# Teaching Notes on a Minibinder for a Bacterial Uracil-DNA Glycosylase-Like Domain

The target is a uracil-DNA glycosylase-like domain-containing protein from Bacteria.

Target: MTKCRPPGNRNPSKSEIETCFPYLETQIALINPKIIVTLGNVPTQYLLETTQGITKIRGQWHDWIGEIKIFPMFHPSYLLRNEATFPGSPKDLTWKDIITLKKAMGEL

Starting binder, the first parent: SDDDDDFPGVLLIAVKKGKKLEFVLISNKGTLISKKGKKSKVKILEKIVEMLEKGIKDDKALEAFIEALEELIKELEKEQ

This is the structural model for those sequences.
Amino acid sequence: MTKCRPPGNRNPSKSEIETCFPYLETQIALINPKIIVTLGNVPTQYLLETTQGITKIRGQWHDWIGEIKIFPMFHPSYLLRNEATFPGSPKDLTWKDIITLKKAMGEL
Amino acid sequence: SDDDDDFPGVLLIAVKKGKKLEFVLISNKGTLISKKGKKSKVKILEKIVEMLEKGIKDDKALEAFIEALEELIKELEKEQ
């Protein structure tokens, strides 16, 4: 099975990104969003041009092109496999991220 | 981190037009825009949007939200 993910500890190449997300930049420009939520490592690392993993950078606002802000969150598949609810667990963090996102959406 | 690496990528985009929010889900398998269609995938996206707008109040609501997101992503992966 072919999977679209950044290789190791390097930024994905332009051809890798274009293979996995054809026309993504054009779609974003046409939609003209205020907020982009990225779910999981792949879209996060592509748009932010980073090798940092989602665990480290989720729940933080990142300025992007123009007035667009990016808000990375855990992918739901990861959350379904990590059901623990202790403080700092993936589900606990996602709960807090959803609260942060909802507040920002109300201020648009 | 390895579990997140299997995911091809999904974007949830909030767009404000007047006082209404519009959400778009983008993946390498397709694009869905809330409030534009009658397909079952659009209905799942609309439910996800409603959950976000009303707020997630307890663990059961959080689980329902996560499962709805996963179901929507899997539905997008079925289209070829």

Every structure and binding outcome below is computed; none has been measured in a laboratory.

## E53K, F65L and E70R

Problem: In the parent, E53 on helix 1 lightly touches the target's K102. On helix 2, F65 packs against I98, and E70 hydrogen-bonds to S77 and packs on S77 and L80. How does the E53->K, F65->L, E70->R variant stack up against the running best on predicted binding?

Solution: Behind it. The variant's pose is too uncertain to read new contacts. Putting positive charge near K102 and trimming an aromatic ring are plausible costs, but the three edits can't be separated. The starting design stays the parent.

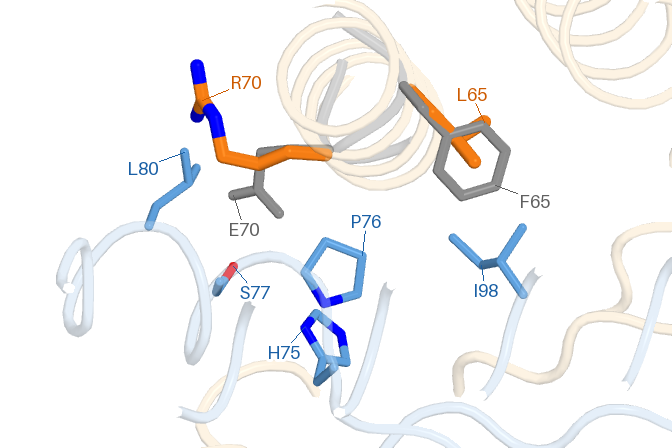
E70R and F65L in orange, old side chains gray, with target residues H75, P76, S77, L80 and I98 in blue. Throughout, dashed lines are the polar contacts of just the one model drawn; the discussion ignores those that don't recur across predictions.

## L21T

Problem: L21, on the binder's strand 2, packs on the target's M105. Could L21->T weaken the predicted interaction with the target?

Solution: Unlikely; it should stay similar. T21 has no lasting contact of its own, being smaller and more polar than leucine. Elsewhere, the binder's L11 now packs on the target's F21 and its I26 on Q27, which may make up the loss. The parent is unchanged.

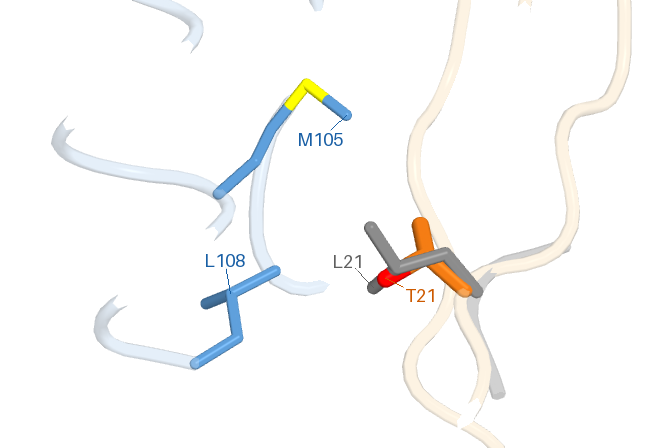
The L21T edit, with target residues M105 and L108.

## L12Q

Problem: L12 lies on strand 1, where its backbone pairs with the backbone of the target's V37. If you tried L12->Q in the binder, what outcome for predicted binding would you anticipate?

Solution: A decline. The complex is no longer placed with confidence, so the fate of that pairing is unknown. Backbone pairing alone doesn't demand leucine, so the likelier problem is glutamine's polar side chain in a mostly nonpolar neighborhood. The edit is not kept.

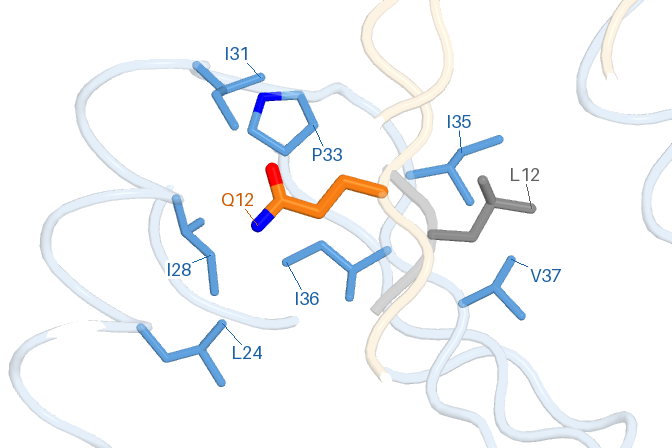
The L12Q edit, with target residues L24, I28, I31, P33, I35, I36 and V37.

## I66L, E70F and I73V

Problem: All three sit on helix 2. I66 packs on the target's P76, L79 and L80; E70 hydrogen-bonds to S77 and packs on S77 and L80; I73 packs on P76. Is the I66->L, E70->F, I73->V variant a weaker or stronger partner for the target?

Solution: Weaker, it appears from the prediction. No reliable pose emerges, so there are no new contacts to report. Phenylalanine can't replace the hydrogen bonds E70 makes to S77, which may matter, though the other two edits could share the blame. The starting design remains the parent.

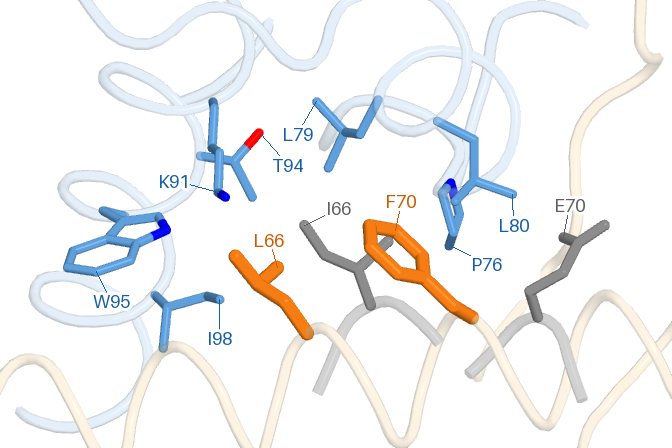
E70F and I66L, with target residues P76, L79, L80, K91, T94, W95 and I98.

## G9S, L11I and I56L

Problem: On strand 1, G9 grazes the target's F21 and P43, while L11 packs on L24, T38 and P43. I56, in a loop, packs on W95 and I98. Following G9->S, L11->I and I56->L, how does the binder compare with the running best in its predicted binding to the target?

Solution: It is expected to bind worse than the reference. The modelled complex is unsettled, leaving the new contacts unknown. L11->I and I56->L keep the greasy character and change only the branching, so shape may be at fault, but the contacts can't confirm it. None of the three is carried forward.

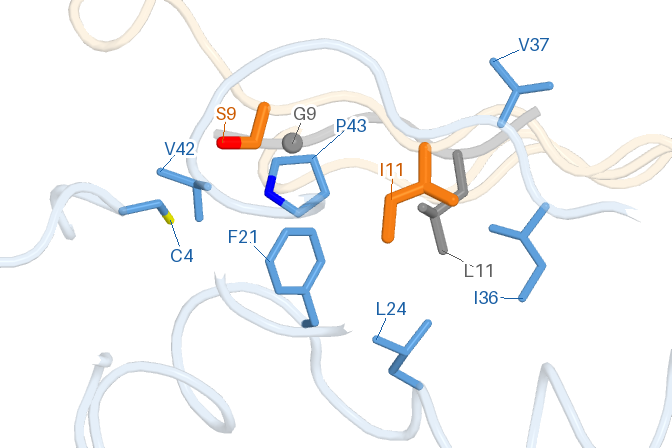
L11I and G9S, with target residues C4, F21, L24, I36, V37, V42 and P43.

## S1G

Problem: S1 is the binder's first residue, in a flexible-looking loop, with only a faint touch on the target's N41. How does the S1->G variant stack up against the running best on predicted binding?

Solution: Roughly level. G1 makes no lasting contact, and the binder's F7 also stops packing on the target's H75. Since S1 contributed little, losing its side chain probably costs little. The parent stays as it was.

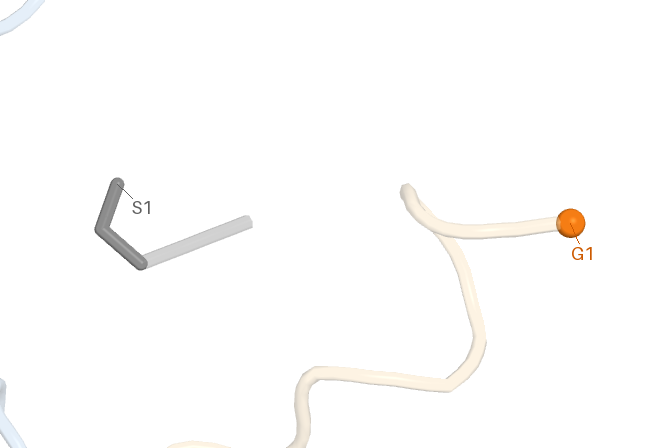
The S1G edit, old binder laid onto the new pose; no target residue is close enough to be drawn.

## I13Y, L52W and E53R

Problem: I13, on strand 1, packs on the target's I31, P33 and I36. On helix 1, L52 brushes I98, K102 and M105, and E53 brushes K102. Could I13->Y, L52->W and E53->R weaken the predicted interaction with the target?

Solution: Yes, they likely weaken it. The pose can't be trusted enough to list contacts. Two side chains become much bulkier and a third reverses its charge near K102; any of these could hurt, and the variant doesn't say which. The starting design is still the parent.

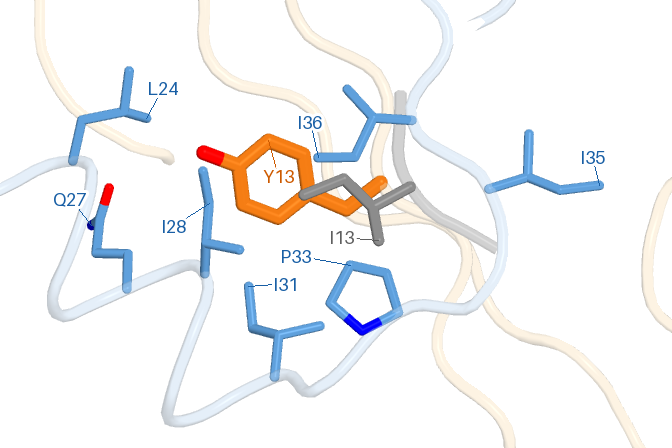
The I13Y edit, with target residues L24, Q27, I28, I31, P33, I35 and I36.

## V15K

Problem: V15, toward the end of strand 1, packs on the target's I31 and P33. If you tried V15->K in the binder, what outcome for predicted binding would you anticipate?

Solution: An improvement. K15 packs on the target's L108 instead, and the whole pose shifts. F7 trades its packing on H75 for a backbone hydrogen bond to it, and P8 gains C4 and F21, while V10 loses its pairing and packing with L39. Lysine's longer chain may help it reach L108, though the shift makes the cause hard to pin down. V15->K is carried forward, giving a new parent.

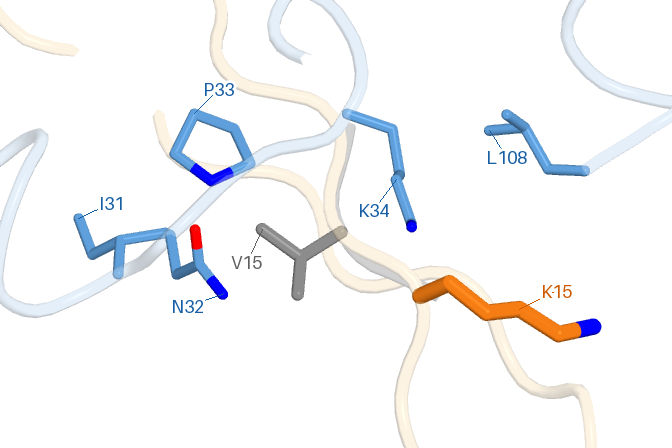
The V15K edit, with target residues I31, N32, P33, K34 and L108.

## D2L

Problem: D2, in the binder's leading loop, has no steady contact with the target. Is the D2->L variant a weaker or stronger partner for the target?

Solution: Apparently neither, by prediction. L2 only skims the target's Y78, and K15 no longer packs on L108. With so little at stake at position 2, a small effect is unsurprising. The edit is dropped.

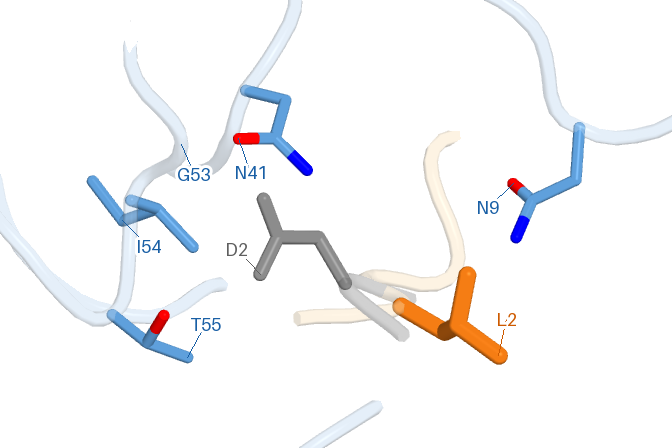
The D2L edit, with target residues N9, N41, G53, I54 and T55.

## L11P

Problem: In the current parent, L11 on strand 1 pairs backbone to backbone with the target's V37. Following L11->P, how does the binder compare with the running best in its predicted binding to the target?

Solution: It is predicted to bind far worse than the reference. No dependable pose remains. Proline has no backbone N-H to offer and is a poor fit within a paired strand, which probably disrupts the pairing. The parent keeps L11.

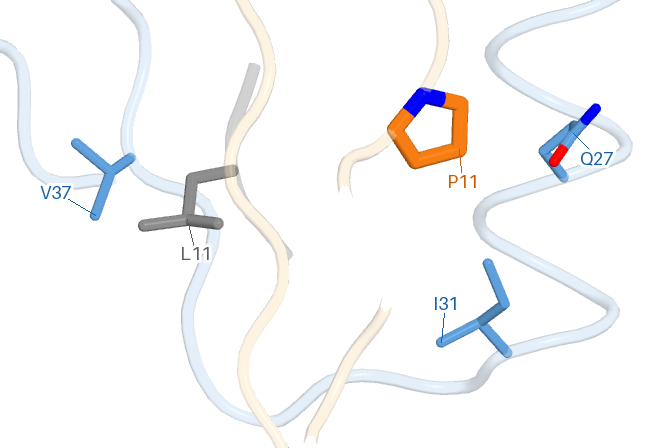
The L11P edit, the variant laid onto the earlier design's pose, with target residues Q27, I31 and V37.

## V10S

Problem: V10, on strand 1, now packs on the target's I36, T38 and P43. How does the V10->S variant stack up against the running best on predicted binding?

Solution: Behind it. S10 pairs with and packs on L39, and D5 and F7 find new packing partners. In exchange, F7 loses its hydrogen bond to H75, G9 its pairing with L39, and L11 its pairing with V37. Serine is small and polar, so it probably fills this largely nonpolar spot poorly. V10 stays.

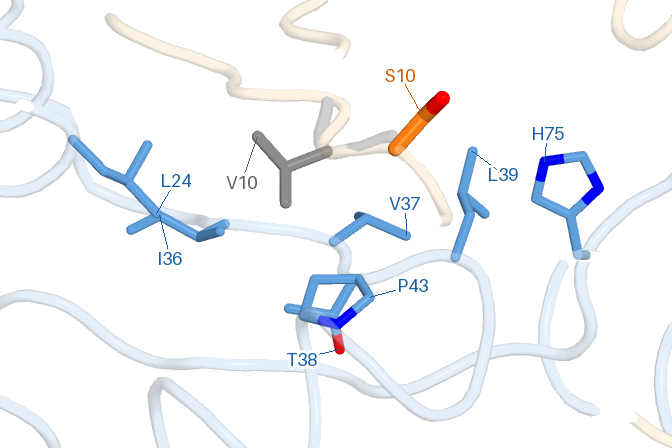
The V10S edit, with target residues L24, I36, V37, T38, L39, P43 and H75.

## L11R

Problem: L11 is the strand 1 residue whose backbone pairs with the target's V37. Could L11->R weaken the predicted interaction with the target?

Solution: Yes, it likely weakens it, and by a large margin. The model gives no trustworthy placement. Arginine can still pair through its backbone, so the likely trouble is a long, charged side chain where leucine sat. The parent is unchanged.

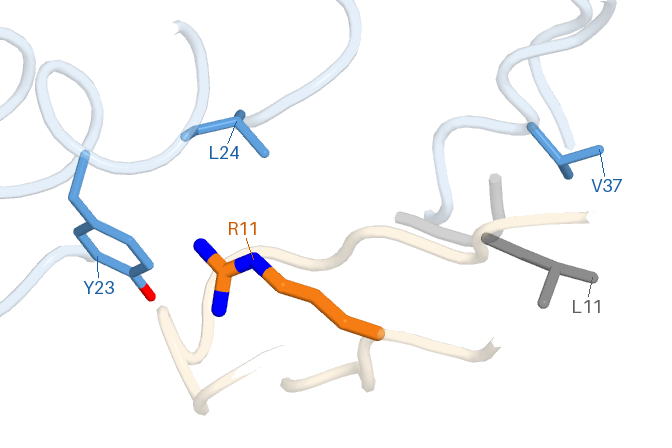
The L11R edit, the variant laid onto the earlier design's pose, with target residues Y23, L24 and V37.

## V10I, I13A and I66L

Problem: V10 packs on the target's I36, T38 and P43. I13, also on strand 1, pairs with K34 and I35 and packs on I35 and M105. I66, on helix 2, packs on P76, L79, L80 and K91. If you tried V10->I, I13->A and I66->L in the binder, what outcome for predicted binding would you anticipate?

Solution: A decline. I10 and A13 keep only light touches, L66 loses K91, and the neighboring P8 and L12 lose packing too. Alanine's small side chain probably leaves I13's place underfilled, but the edits were made together. None is kept.

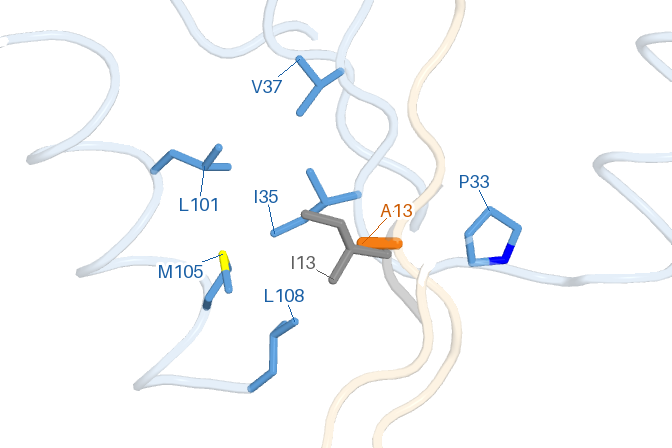
The I13A edit, with target residues P33, I35, V37, L101, M105 and L108.

## F7L, N28K and T31V

Problem: F7, in the leading loop, makes a backbone hydrogen bond to the target's H75. N28, in a loop, packs on C20, and T31, on strand 3, hydrogen-bonds to Q27. Is the F7->L, N28->K, T31->V variant a weaker or stronger partner for the target?

Solution: Stronger, it appears, and by a large predicted margin. L7 and K28 keep the old contacts, while V31 swaps its hydrogen bond for packing on Y23 and Q27. D6 gains a salt bridge with R81, and V10 turns from I36 and T38 toward F21 and L24. The new salt bridge may contribute, but no single edit can be credited. All three are carried forward into the new parent.

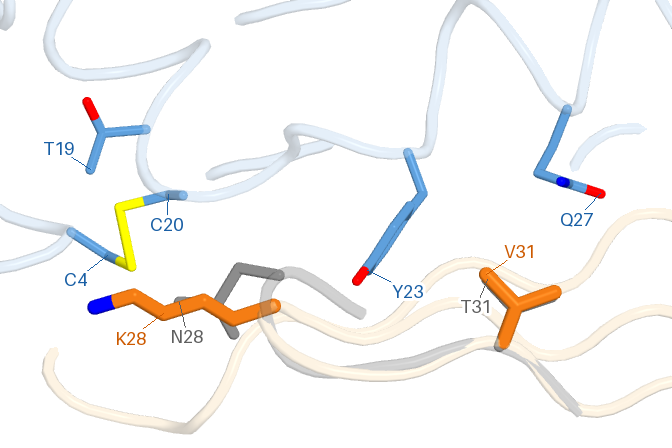
N28K and T31V, with target residues C4, T19, C20, Y23 and Q27.

## L11V, K16R and V24F

Problem: L11 pairs with the target's V37 through its backbone. K16, also on strand 1, has no steady contact, and V24, on strand 2, packs on I31. Following L11->V, K16->R and V24->F, how does the binder compare with the running best in its predicted binding to the target?

Solution: It is expected to bind far worse than the reference. Yet V11 keeps the pairing, F24 still packs on I31, and R16 touches I31 lightly. The one listed loss is I56's backbone hydrogen bond to W95, which hardly explains so large a drop. The parent stands.

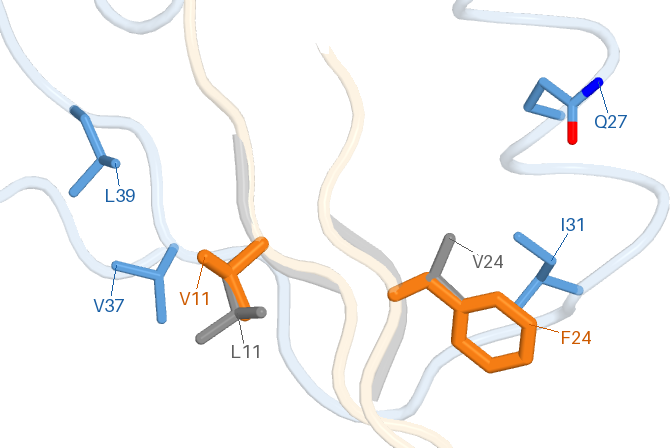
L11V and V24F, with target residues Q27, I31, V37 and L39.

## I13L

Problem: I13 pairs with the target's K34 and I35 and packs on I35 and M105. How does the I13->L variant stack up against the running best on predicted binding?

Solution: Far behind it. The pose shifts: L13 packs on I31, P33 and I36, and V10 pairs with L39. Gone are D6's salt bridge with R81, L7's hydrogen bond to H75 and P8's packing on C4. Leucine is the same size as isoleucine but branches differently, so the strand seems sensitive to shape here. I13 is retained.

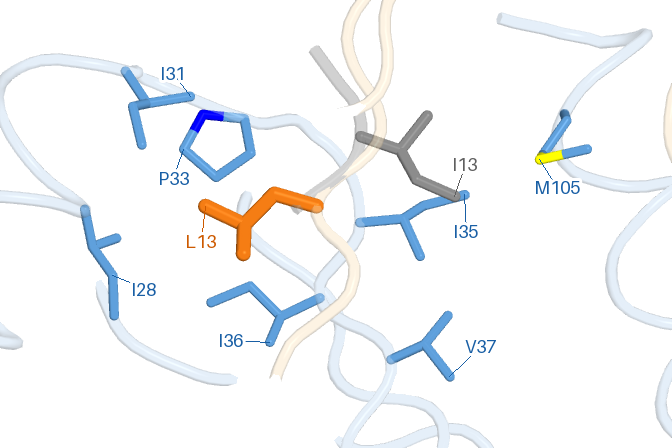
The I13L edit, with target residues I28, I31, P33, I35, I36, V37 and M105.

## V24T

Problem: V24, on strand 2, packs on the target's I31. Could V24->T weaken the predicted interaction with the target?

Solution: Yes, it likely weakens it. T24 still packs on I31, D4 gains a salt bridge with R5, and I73 packs on P76, but I56 loses its hydrogen bond to W95. Threonine is close to valine in size but more polar, a plausible drawback beside isoleucine. The edit is not adopted.

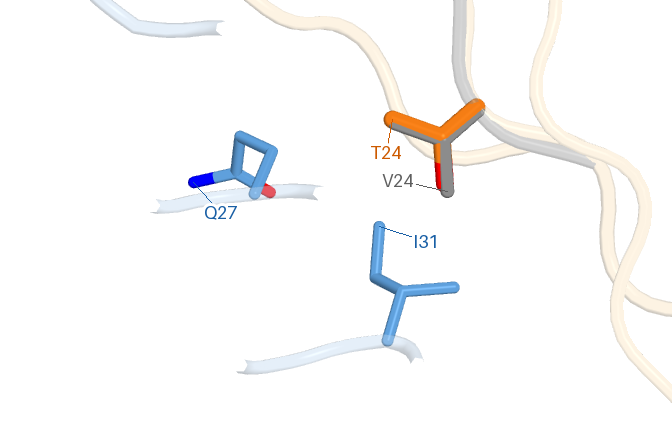
The V24T edit, with target residues Q27 and I31.

## D5E, G9A and K16R

Problem: D5, in the leading loop, and K16, on strand 1, have no steady contact with the target. G9, at the start of strand 1, pairs with L39 through its backbone. If you tried D5->E, G9->A and K16->R in the binder, what outcome for predicted binding would you anticipate?

Solution: An improvement. E5 brushes S77, A9 keeps the pairing, and R16's side chain hydrogen-bonds to the backbone of I31. E70 gains a hydrogen bond to S77's backbone, I73 packs on P76, and V10 exchanges F21 and L24 for T38. Arginine's several hydrogen-bonding groups may help, but the edits share any credit. All three are kept.

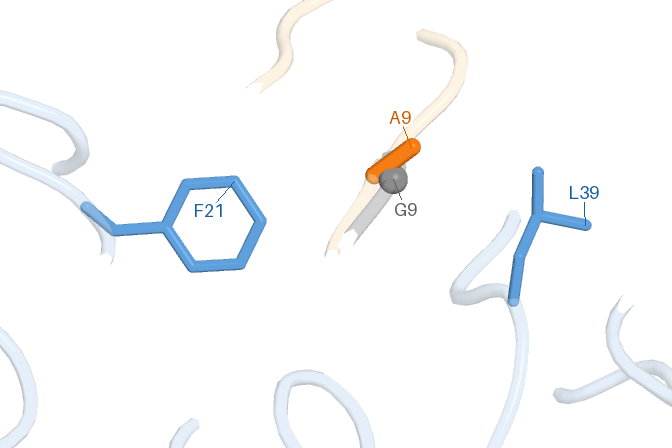
The G9A edit, with target residues F21 and L39.

## The final design

This last variant is the best overall, predicted to bind far better than the starting design. It carries V15->K, F7->L, N28->K, T31->V, D5->E, G9->A and K16->R.

Final binder: SDDDEDLPAVLLIAKRKGKKLEFVLISKKGVLISKKGKKSKVKILEKIVEMLEKGIKDDKALEAFIEALEELIKELEKEQ

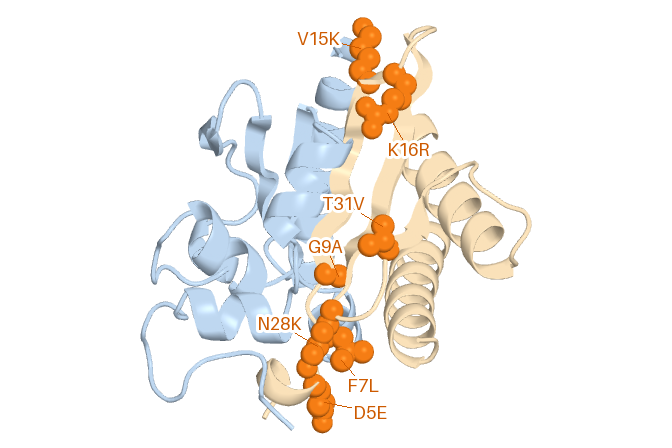
The whole final complex, target pale blue and binder pale orange, with side chains that differ from the start as orange spheres.

## What this target wants from a binder

The predictions favor a strand that pairs with the target's K34 to L39 stretch. Leucine suits position 11: proline and arginine each fail badly there alone, while isoleucine and valine appear only in losing groups. Position 12 favors a nonpolar side chain over glutamine. Isoleucine suits 13, where even leucine does far worse, and valine suits 10 and 24, where serine and threonine respectively do worse.

At the strand's end, lysine at 15 is favored on its own evidence. Arginine at 16 appears in both a winning and a losing group, so its own value is open.

Helix 2 offers F65, I66, L69 and I73 to a nonpolar patch around P76, L79, L80 and I98, with E70 hydrogen-bonding to S77. Keeping these looks prudent, though the replacements tried at 65, 66, 70 and 73 were only tested in groups. Acidic residues suit the target's positive ones: D3 with R5, D6 with R81 and E63 with K91. Positive charge at 53, near K102, appears only in losing groups and is best avoided, with that doubt attached.

Positions 1, 2 and 21 tolerate the single edits tried, so they look like freer places to vary.